The target was a LysR substrate binding domain-containing protein from Micrococcales.

Target sequence: MPRDLVIVSHAAPDLAAFVVAGADIAPDLRLRTLDGAAVTEIVDRSGTAVLSIALPELLEAPGEPARLLPATTDGPVWWTEAWAPWGPSGDVGVRVARAFADAIGGRCVVEDGS

Starting minibinder sequence: DDEDDEFEIPLALLALVLAEFGGDIDELELYAEEEDDDDREFIIRITKDDDVYLVIIRDKDGQVEIEIVNLSDDKKKVFKFKRPQ

Modelled complex:
């Protein structure tokens, strides 16, 4: 069972910010896309994903998701689901996700409340 | 229709490409990957301002060549280096 993460942001997530975050945290890893870029992953040399993110979804009526963001900006929010394995590799994945969220002015919420 | 092929590239190579654009781009698209024996070729599309660039990365046994073509005016840059350790 992977760890569930959500990245919430008012700014549209972009692949370049994801790449920079990944390279800052784990430059030795690789980036992979699946299903026509429906899923983007950071993988180790064996092909095991340390972080997977789905295509961002724009929520027109953000409700509860907007409460995760700073109150300085209102309006629709982008909702990006992500997954990381448990263990040290997944810990790397979570660090990338947090760096990515920070880069887009958003917030990364891990299912266990972290 | 099988345009959903996997694309896999070292993060360090992507970061080098982004650095050439100053890290300030509008859109990055991972377009295609080809492999022939020990040679790898990656094709990336970058949008910055109103221009579209095609970036071709060729890696032959650690010898990397990056070709950047501005599709708006066909101007291109080419640089070569050995892959970082």
């Amino acid at each position: 069972m992977p760890r569930d993460l959500v990245i919430v942001s008012h700014a549209a997530p972009d692949l370049a910010a994801f790449v920079v975050a990944g390279a800052d945290i784990a430059p030795d890893l690789r980036l992979r896309t699946l299903d026509g870029a429906a899923v983007t992953e950071i993988v180790d040399r064996s092909g095991t994903a340390v972080l997977s993110i789905a295509l961002p979804e724009l929520l027109e009526a953000p409700g509860e998701p907007a409460r995760l963001l700073p109150a300085t900006t209102d309006g629709p929010v982008w909702w990006t689901e992500a997954w990381a394995p448990w263990g040290p590799s997944g810990d790397v994945g979570v660090r990338v996700a947090r760096a990515f969220a920070d880069a887009i002015g958003g917030r990364c919420v891990v299912e266990d409340g972290s | 229709d099988d345009e959903d092929d996997e694309f896999e590239i070292p993060l360090a190579l992507l970061a080098l490409v982004l650095a050439e654009f100053g890290g300030d781009i509008d859109e990055l698209e991972l377009y295609a990957e080809e492999e022939d024996d020990d040679d790898r070729e990656f094709i990336i599309r970058i949008t910055k301002d109103d221009d579209v660039y095609l970036v071709i990365i060729r890696d032959k046994d650690g010898q990397v060549e990056i070709e950047i073509v501005n599709l708006s005016d066909d101007k291109k840059k080419v640089f070569k280096f050995k892959r970082p350790q």

All structures and binding outcomes here were computed, not measured.

## Trial 1: I9T and L28F

Binder Ile9, in a loop, shared a backbone hydrogen bond with target Leu31, while binder Leu28, in the first strand, rested against target Leu15 and Ala16. When it came to I9T and L28F, predicted binding got worse, so the starting design remained the running best. Both new residues kept those contacts, which left the decline largely unexplained, although binder Pro10 lost target Arg30.

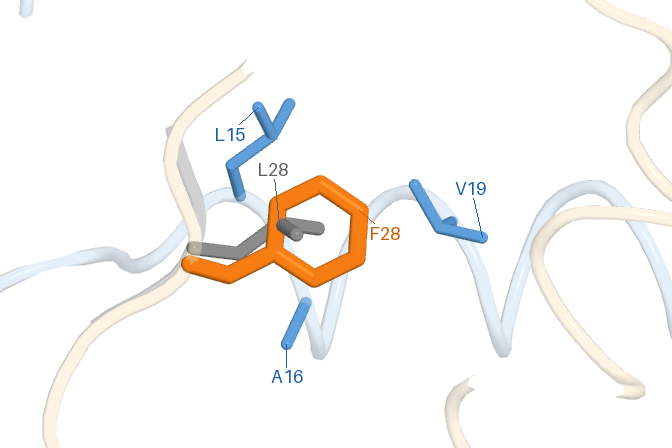
L28F with target Leu15, Ala16 and Val19, showing the old side chain in gray, the new one in orange and target residues in blue. Here and below, any dashes link polar atoms that lie close in one sampled model; only those that persist from model to model count as bonds in the text.

## Trial 2: E8V and L30I

Binder loop residue Glu8 lay against target Arg30 and Arg32, forming a salt bridge with the former. Binder strand residue Leu30 contacted target Leu15. Binding was modelled for E8V and L30I, which hurt it. Val8 still met both arginines but could not pair charges, and Ile30 only grazed target Leu31 and Thr33. Losing either the salt bridge or the hydrophobic contact could have been responsible.

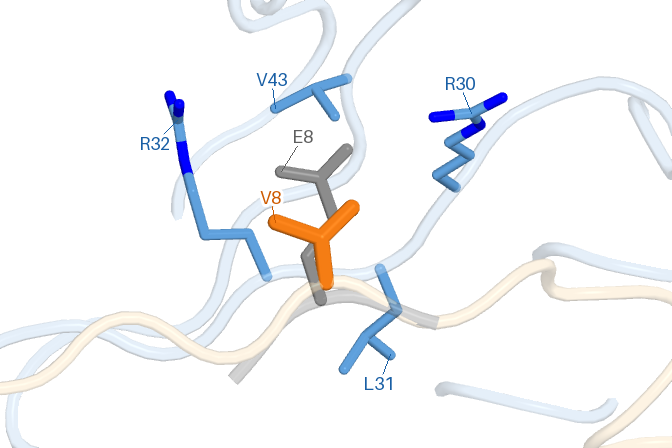
E8V with target Arg30, Leu31, Arg32 and Val43.

## Trial 3: E8Y, L11E and L28N

Leu11, in the binder's first helix, sat among target Val19, Gly22, Ala23, Leu29, Leu31 and Ile42. Binder Glu8 paired with target Arg30, and binder Leu28 met target Leu15 and Ala16. With E8Y, L11E and L28N, predicted affinity fell far below the running best. The binder could not be placed reliably. A carboxylate in Leu11's nonpolar pocket was a plausible cause, though the replacements were not separated.

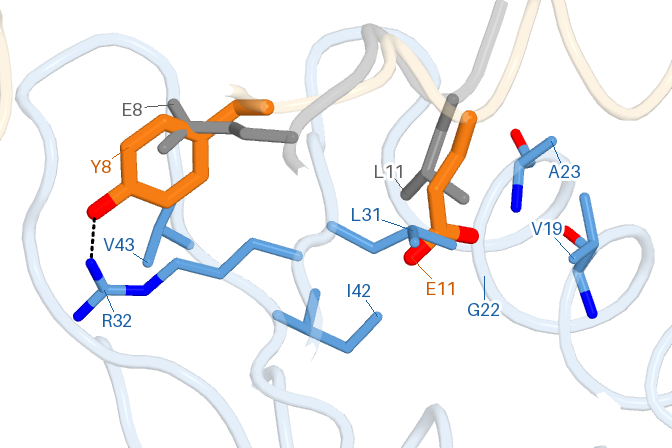
L11E and E8Y with target Val19, Leu31, Arg32, Ile42 and Val43.

## Trial 4: D5R and L11K

Binder loop residue Asp5 brushed target Thr33, while binder Leu11 filled the nonpolar pocket. For D5R and L11K, predicted binding got much worse. No dependable arrangement of the complex emerged. Lysine has a long aliphatic stem, but burying its charged tip was probably costly.

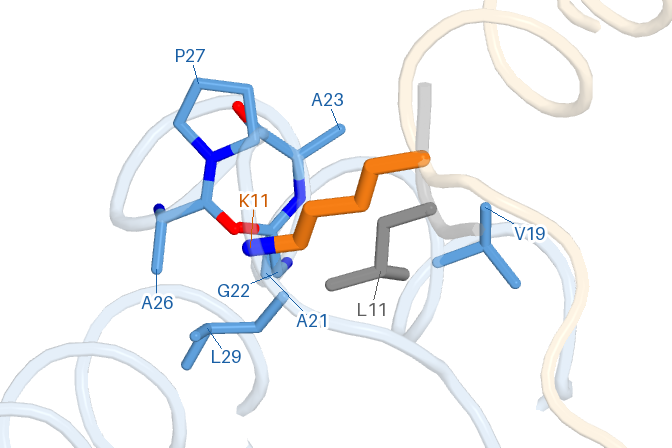
L11K, laid onto the earlier design's pose, with target Val19, Gly22, Ala23 and Leu29.

## Trial 5: I9F, L18K and L28K

Binder Ile9 bonded to the backbone of target Leu31. The binder's helical Leu18 covered target Ala16 and Val19, and its Leu28 covered target Leu15 and Ala16. Binding was computed for I9F, L18K and L28K, which hurt it badly. The binder's position became uncertain. Two lysines likely suited this hydrophobic surface poorly, and the bulkier Phe9 may have contributed.

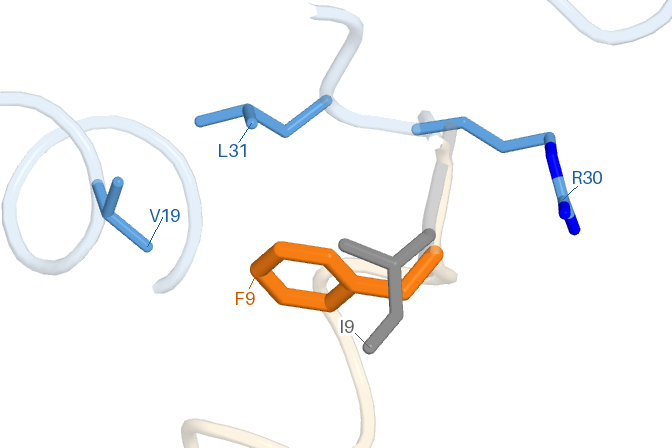
I9F with target Val19, Arg30 and Leu31.

## Trial 6: D5N, L14N and L28F

Binder helix residue Leu14 bridged target Val19 and Leu31. The binder's Asp5 skimmed target Thr33, and its Leu28 met target Leu15 and Ala16. Under D5N, L14N and L28F, expected affinity diminished versus the running best. Asn5 still skimmed Thr33, Asn14 kept only Val19, and Phe28 had no consistent partner. Binder Ile9 also lost its backbone bond to target Leu31, suggesting that poorer hydrophobic contact had loosened the neighbouring loop.

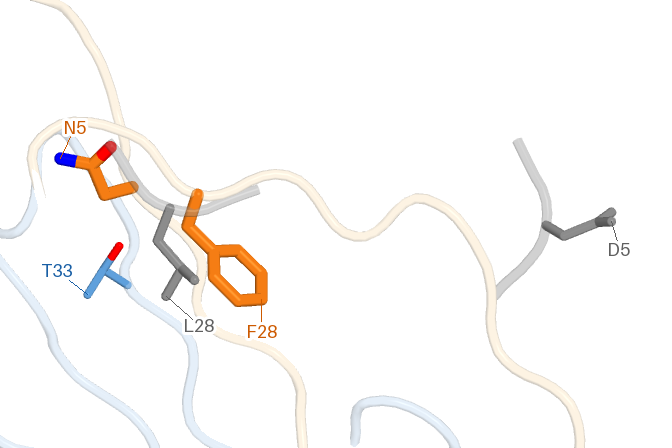
D5N and L28F with target Thr33, the old binder laid onto the new pose.

## Trial 7: F7H and E8Q

In the binder's loop, Phe7 hydrogen-bonded through its backbone to target Thr33, and Glu8 paired with target Arg30. When it came to F7H and E8Q, predicted binding stayed about where it was, and neither replacement was kept. His7 made only glancing contacts, while Gln8 lay against target Arg30, Arg32 and Val43. A new salt bridge from binder Glu35 to target Arg30 may have offset the lost bonds.

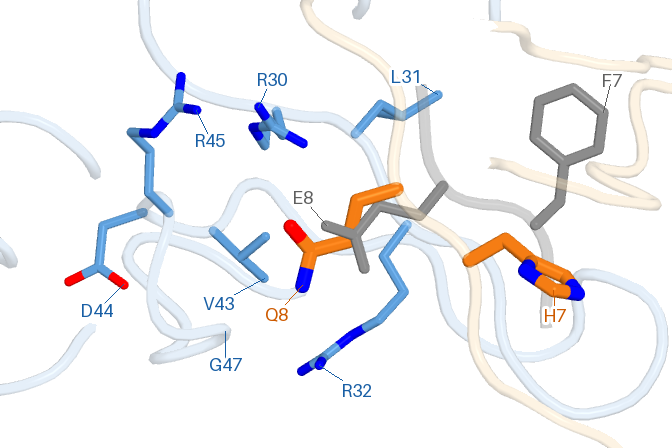
E8Q and F7H with target Arg30, Leu31, Arg32 and Val43.

## Trial 8: I9T and L11K

Binder Ile9 and Leu11 made backbone bonds to target Leu31 and Leu29, respectively, with Leu11's side chain in the pocket. Binding was modelled for I9T and L11K, which hurt it severely. The complex had no trustworthy geometry. Since I9T had been part of a milder loss in trial 1, the lysine was the likelier cause.

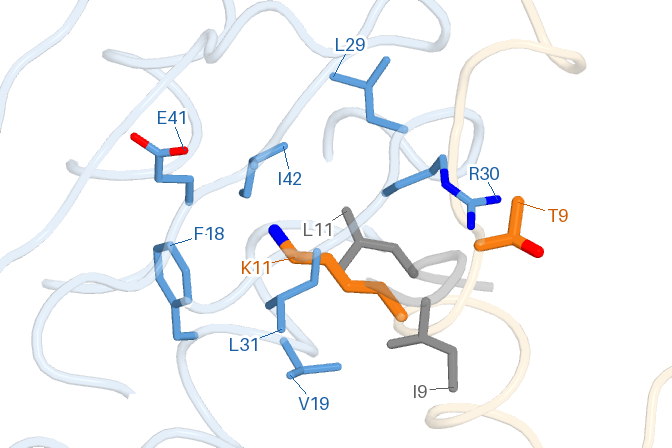
L11K and I9T, laid onto the earlier design's pose, with target Val19, Leu29, Leu31 and Ile42.

## Trial 9: D4P and P10A

In the binder's loop, Asp4 lightly touched target Asp35, and Pro10 leaned on target Arg30. With D4P and P10A, predicted affinity dropped far below the running best. No reliable contacts were available to explain this. Proline restricts the backbone, so adding one and removing another may have reshaped the segment that paired with the target's strand.

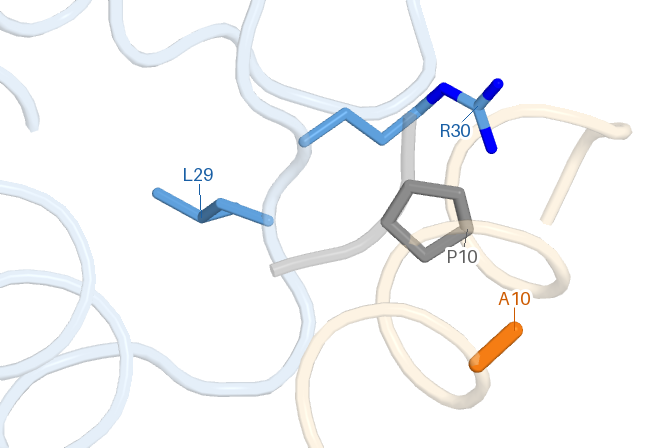
P10A, laid onto the earlier design's pose, with target Leu29 and Arg30.

## Trial 10: D5E, P10G and L11A

The binder's Asp5 grazed target Thr33, its Pro10 met target Arg30, and its Leu11 occupied the pocket. For D5E, P10G and L11A, computed binding got much worse. Where the binder sat was unresolved. Alanine probably left the pocket underfilled, while glycine may have made the preceding loop too flexible.

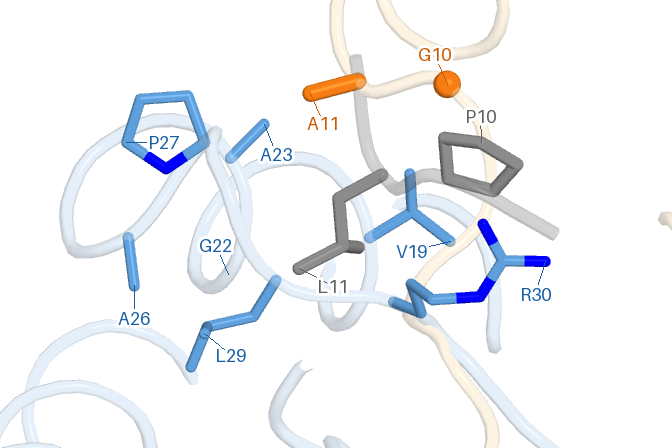
L11A and P10G, laid onto the earlier design's pose, with target Val19, Ala23, Leu29 and Arg30.

## Trial 11: I9D and L18M

Binder Ile9 paired with the backbone of target Leu31, and binder Leu18 rested on target Ala16 and Val19. Binding was predicted for I9D and L18M, which hurt it greatly. No credible placement was found. Methionine preserved hydrophobic character, so a charge beside target Leu31 seemed the likelier problem, although neither replacement was tried alone.

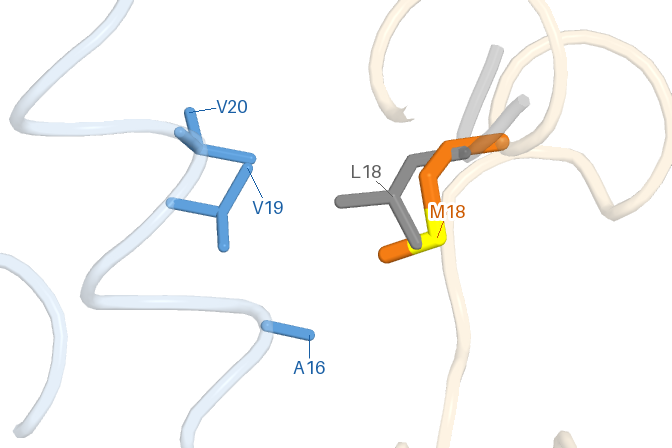
L18M, laid onto the earlier design's pose, with target Ala16, Val19 and Val20.

## Trial 12: E8R and L11Q

Binder Glu8 formed the salt bridge with target Arg30, and binder Leu11 sat in the pocket. Under E8R and L11Q, expected affinity diminished sharply versus the running best, still the starting design. The binding mode was left in doubt. Arg8 may have been repelled by the target's arginines, and glutamine, though uncharged, was probably too polar for the pocket.

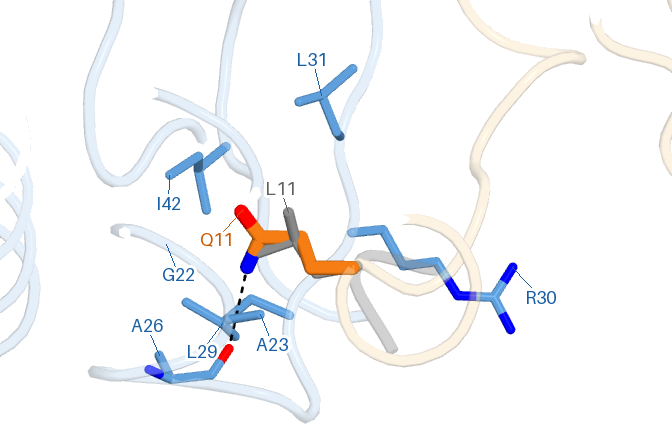
L11Q with target Gly22, Ala23, Leu29, Leu31 and Ile42.

## Trial 13: D24G and D26S

Binder Asp24, in a loop, and Asp26, in the first strand, had no lasting contact with the target. When it came to D24G and D26S, predicted binding got much better, and this design became the running best.

Gly24 hydrogen-bonded through its backbone to target Asp14, and Ser26 brushed target Leu15 and Leu55. Binder Ile9 now nestled against target Leu31, and binder Glu8 added a backbone hydrogen bond to target Arg30, although binder Leu28 eased off target Leu15. Removing two negative charges may have reduced repulsion from Asp14, and glycine may have let the loop turn closer. The credit belonged to the pair.

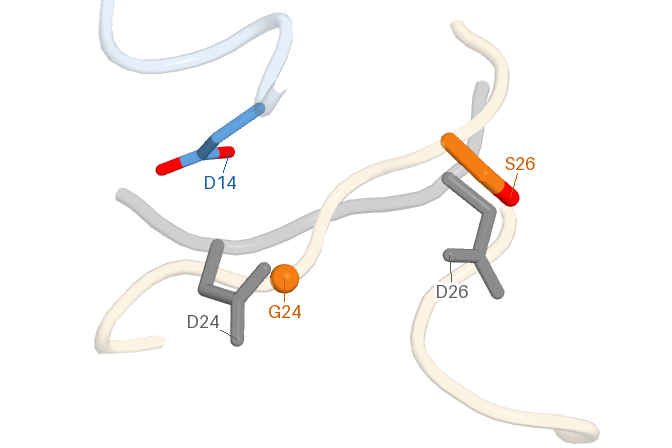
D24G and D26S with target Asp14, the old binder laid onto the new pose.

## Trial 14: F7H and L14E

Binder Phe7 now only skimmed target Leu31 and Arg32, while binder Leu14 still spanned target Val19 and Leu31. Binding was modelled for F7H and L14E, which hurt it badly. The binder could not be positioned with confidence. F7H had been tolerated in trial 7, albeit in a different background, which pointed to the charge of Glu14 against two nonpolar residues.

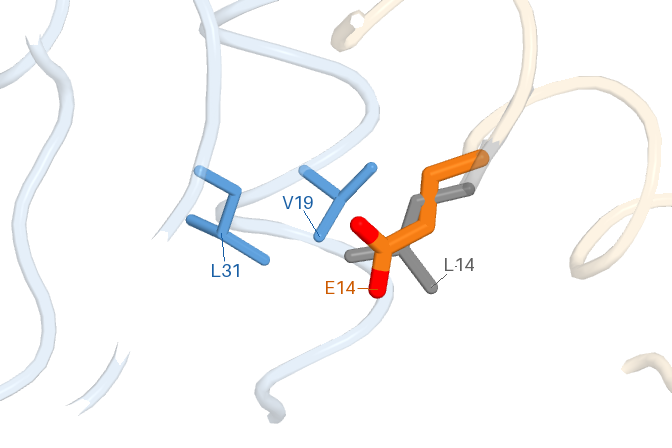
L14E with target Val19 and Leu31.

## Trial 15: F7Y, A12I and F42Y

Binder Phe7 grazed target Leu31 and Arg32, and binder helix residue Ala12 just reached target Ala23 and Pro27. Phe42, in the binder's second strand, had no regular target partner. With F7Y, A12I and F42Y, predicted affinity improved over the running best, and all three were carried forward.

Ile12 settled against target Pro27, Tyr7 kept the same light contacts, and Tyr42 brushed target Arg30. Binder Glu8 lost a salt bridge with target Arg32. Isoleucine's larger nonpolar surface against the proline ring was a plausible source of the gain, but it was not isolated.

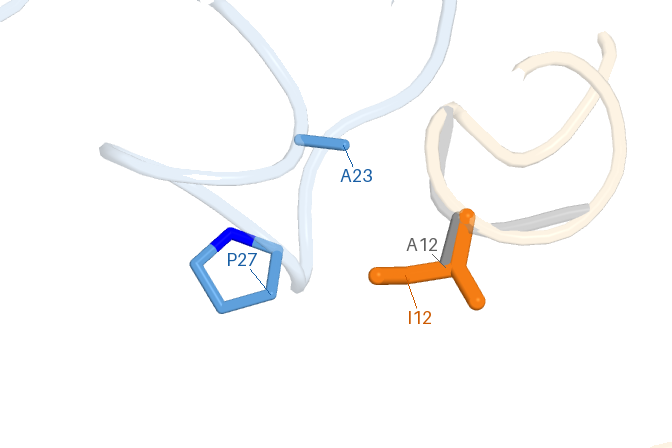
A12I with target Ala23 and Pro27.

## Trial 16: G23A and E29P

Binder loop residue Gly23 lightly touched target Asp14, and binder strand residue Glu29 lay against target Gly36. For G23A and E29P, computed binding got much worse. Neither new residue held a target contact, and binder Gly24 and Ile25 lost their backbone hydrogen bonds to target Asp14. Alanine may have disfavored the loop's turn, or proline, which lacks an amide hydrogen, may have disrupted the strand.

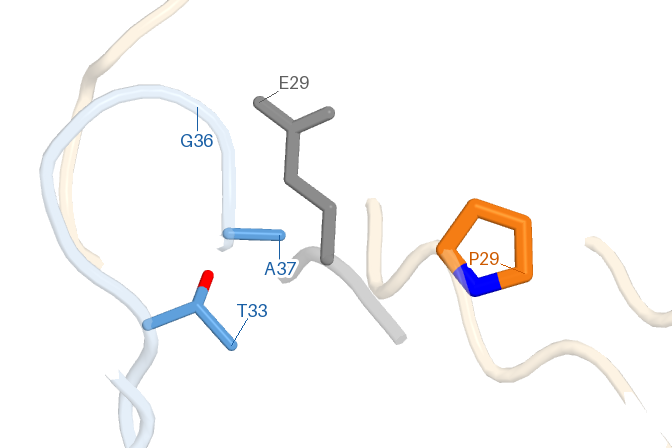
E29P with target Thr33, Gly36 and Ala37.

## Trial 17: L14Y, E27D and L28A

Binder Leu14 contacted target Val19 and Leu31. In the binder's first strand, Glu27 rested on target Leu55, and Leu28 loosely bordered several target residues, including Leu15. Under L14Y, E27D and L28A, predicted affinity fell far below the running best.

Tyr14 added target Leu15, but Asp27 lost Leu55, and Ala28 only grazed Leu15. Binder Ile12 also came off target Pro27. The larger ring may have shifted the helix while the shorter strand side chains lost their reach. New contacts, including a backbone bond from binder Tyr7 to target Thr33, evidently did not compensate.

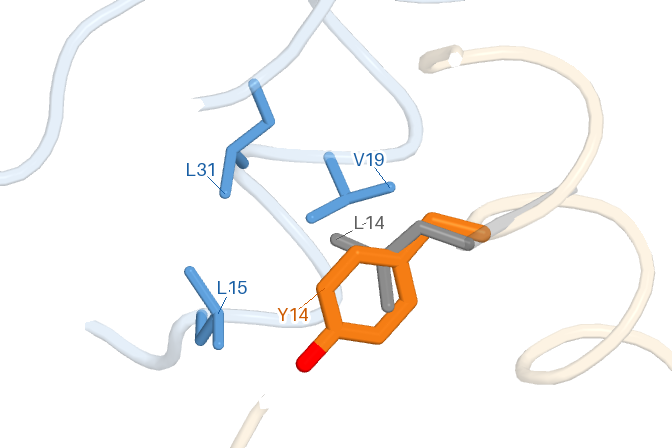
L14Y with target Leu15, Val19 and Leu31.

## The overall best design

The overall best came from trial 15 and carried F7Y, A12I, D24G, D26S and F42Y. It was predicted to bind far better than the starting design, with a confidently modelled interface.

Final sequence: DDEDDEYEIPLILLALVLAEFGGGISELELYAEEEDDDDREYIIRITKDDDVYLVIIRDKDGQVEIEIVNLSDDKKKVFKFKRPQ

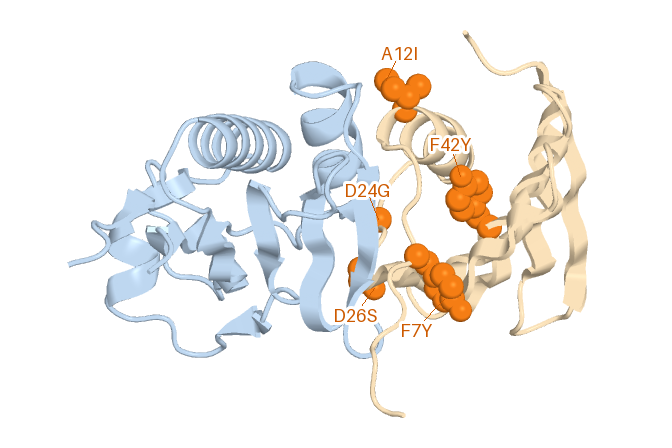
The whole final complex, with the target in pale blue, the binder in pale orange and side chains differing from the start as orange spheres.

## What this target wanted from a binder

The predictions favored an aliphatic face on the binder's helix: Leu11 in the pocket between target Val19, Ala23, Leu29, Leu31 and Ile42, Leu14 over target Val19 and Leu31, Leu18 over target Ala16 and Val19, and Ile12 against target Pro27. In the preceding binder loop, they favored Ile9 bonded to the backbone of target Leu31, with Pro10 and Glu8 against target Arg30, though Gln8 was tolerated when another glutamate supplied the salt bridge.

Further along the binder, they favored small, uncharged Gly23, Gly24 and Ser26, with the backbone at positions 24 and 25 bonding to target Asp14. Binder Glu27, Glu29 and Leu30 extended the interface to target Leu55, Gly36 and Thr33, respectively.

Because replacements always came in groups, what to avoid was inferred: charged or polar residues at binder positions 9, 11, 14, 18 and 28, a small residue at 11, a bulky ring at 14 or 28, and backbone-altering changes such as removing Pro10 or Gly23 or placing proline at 29.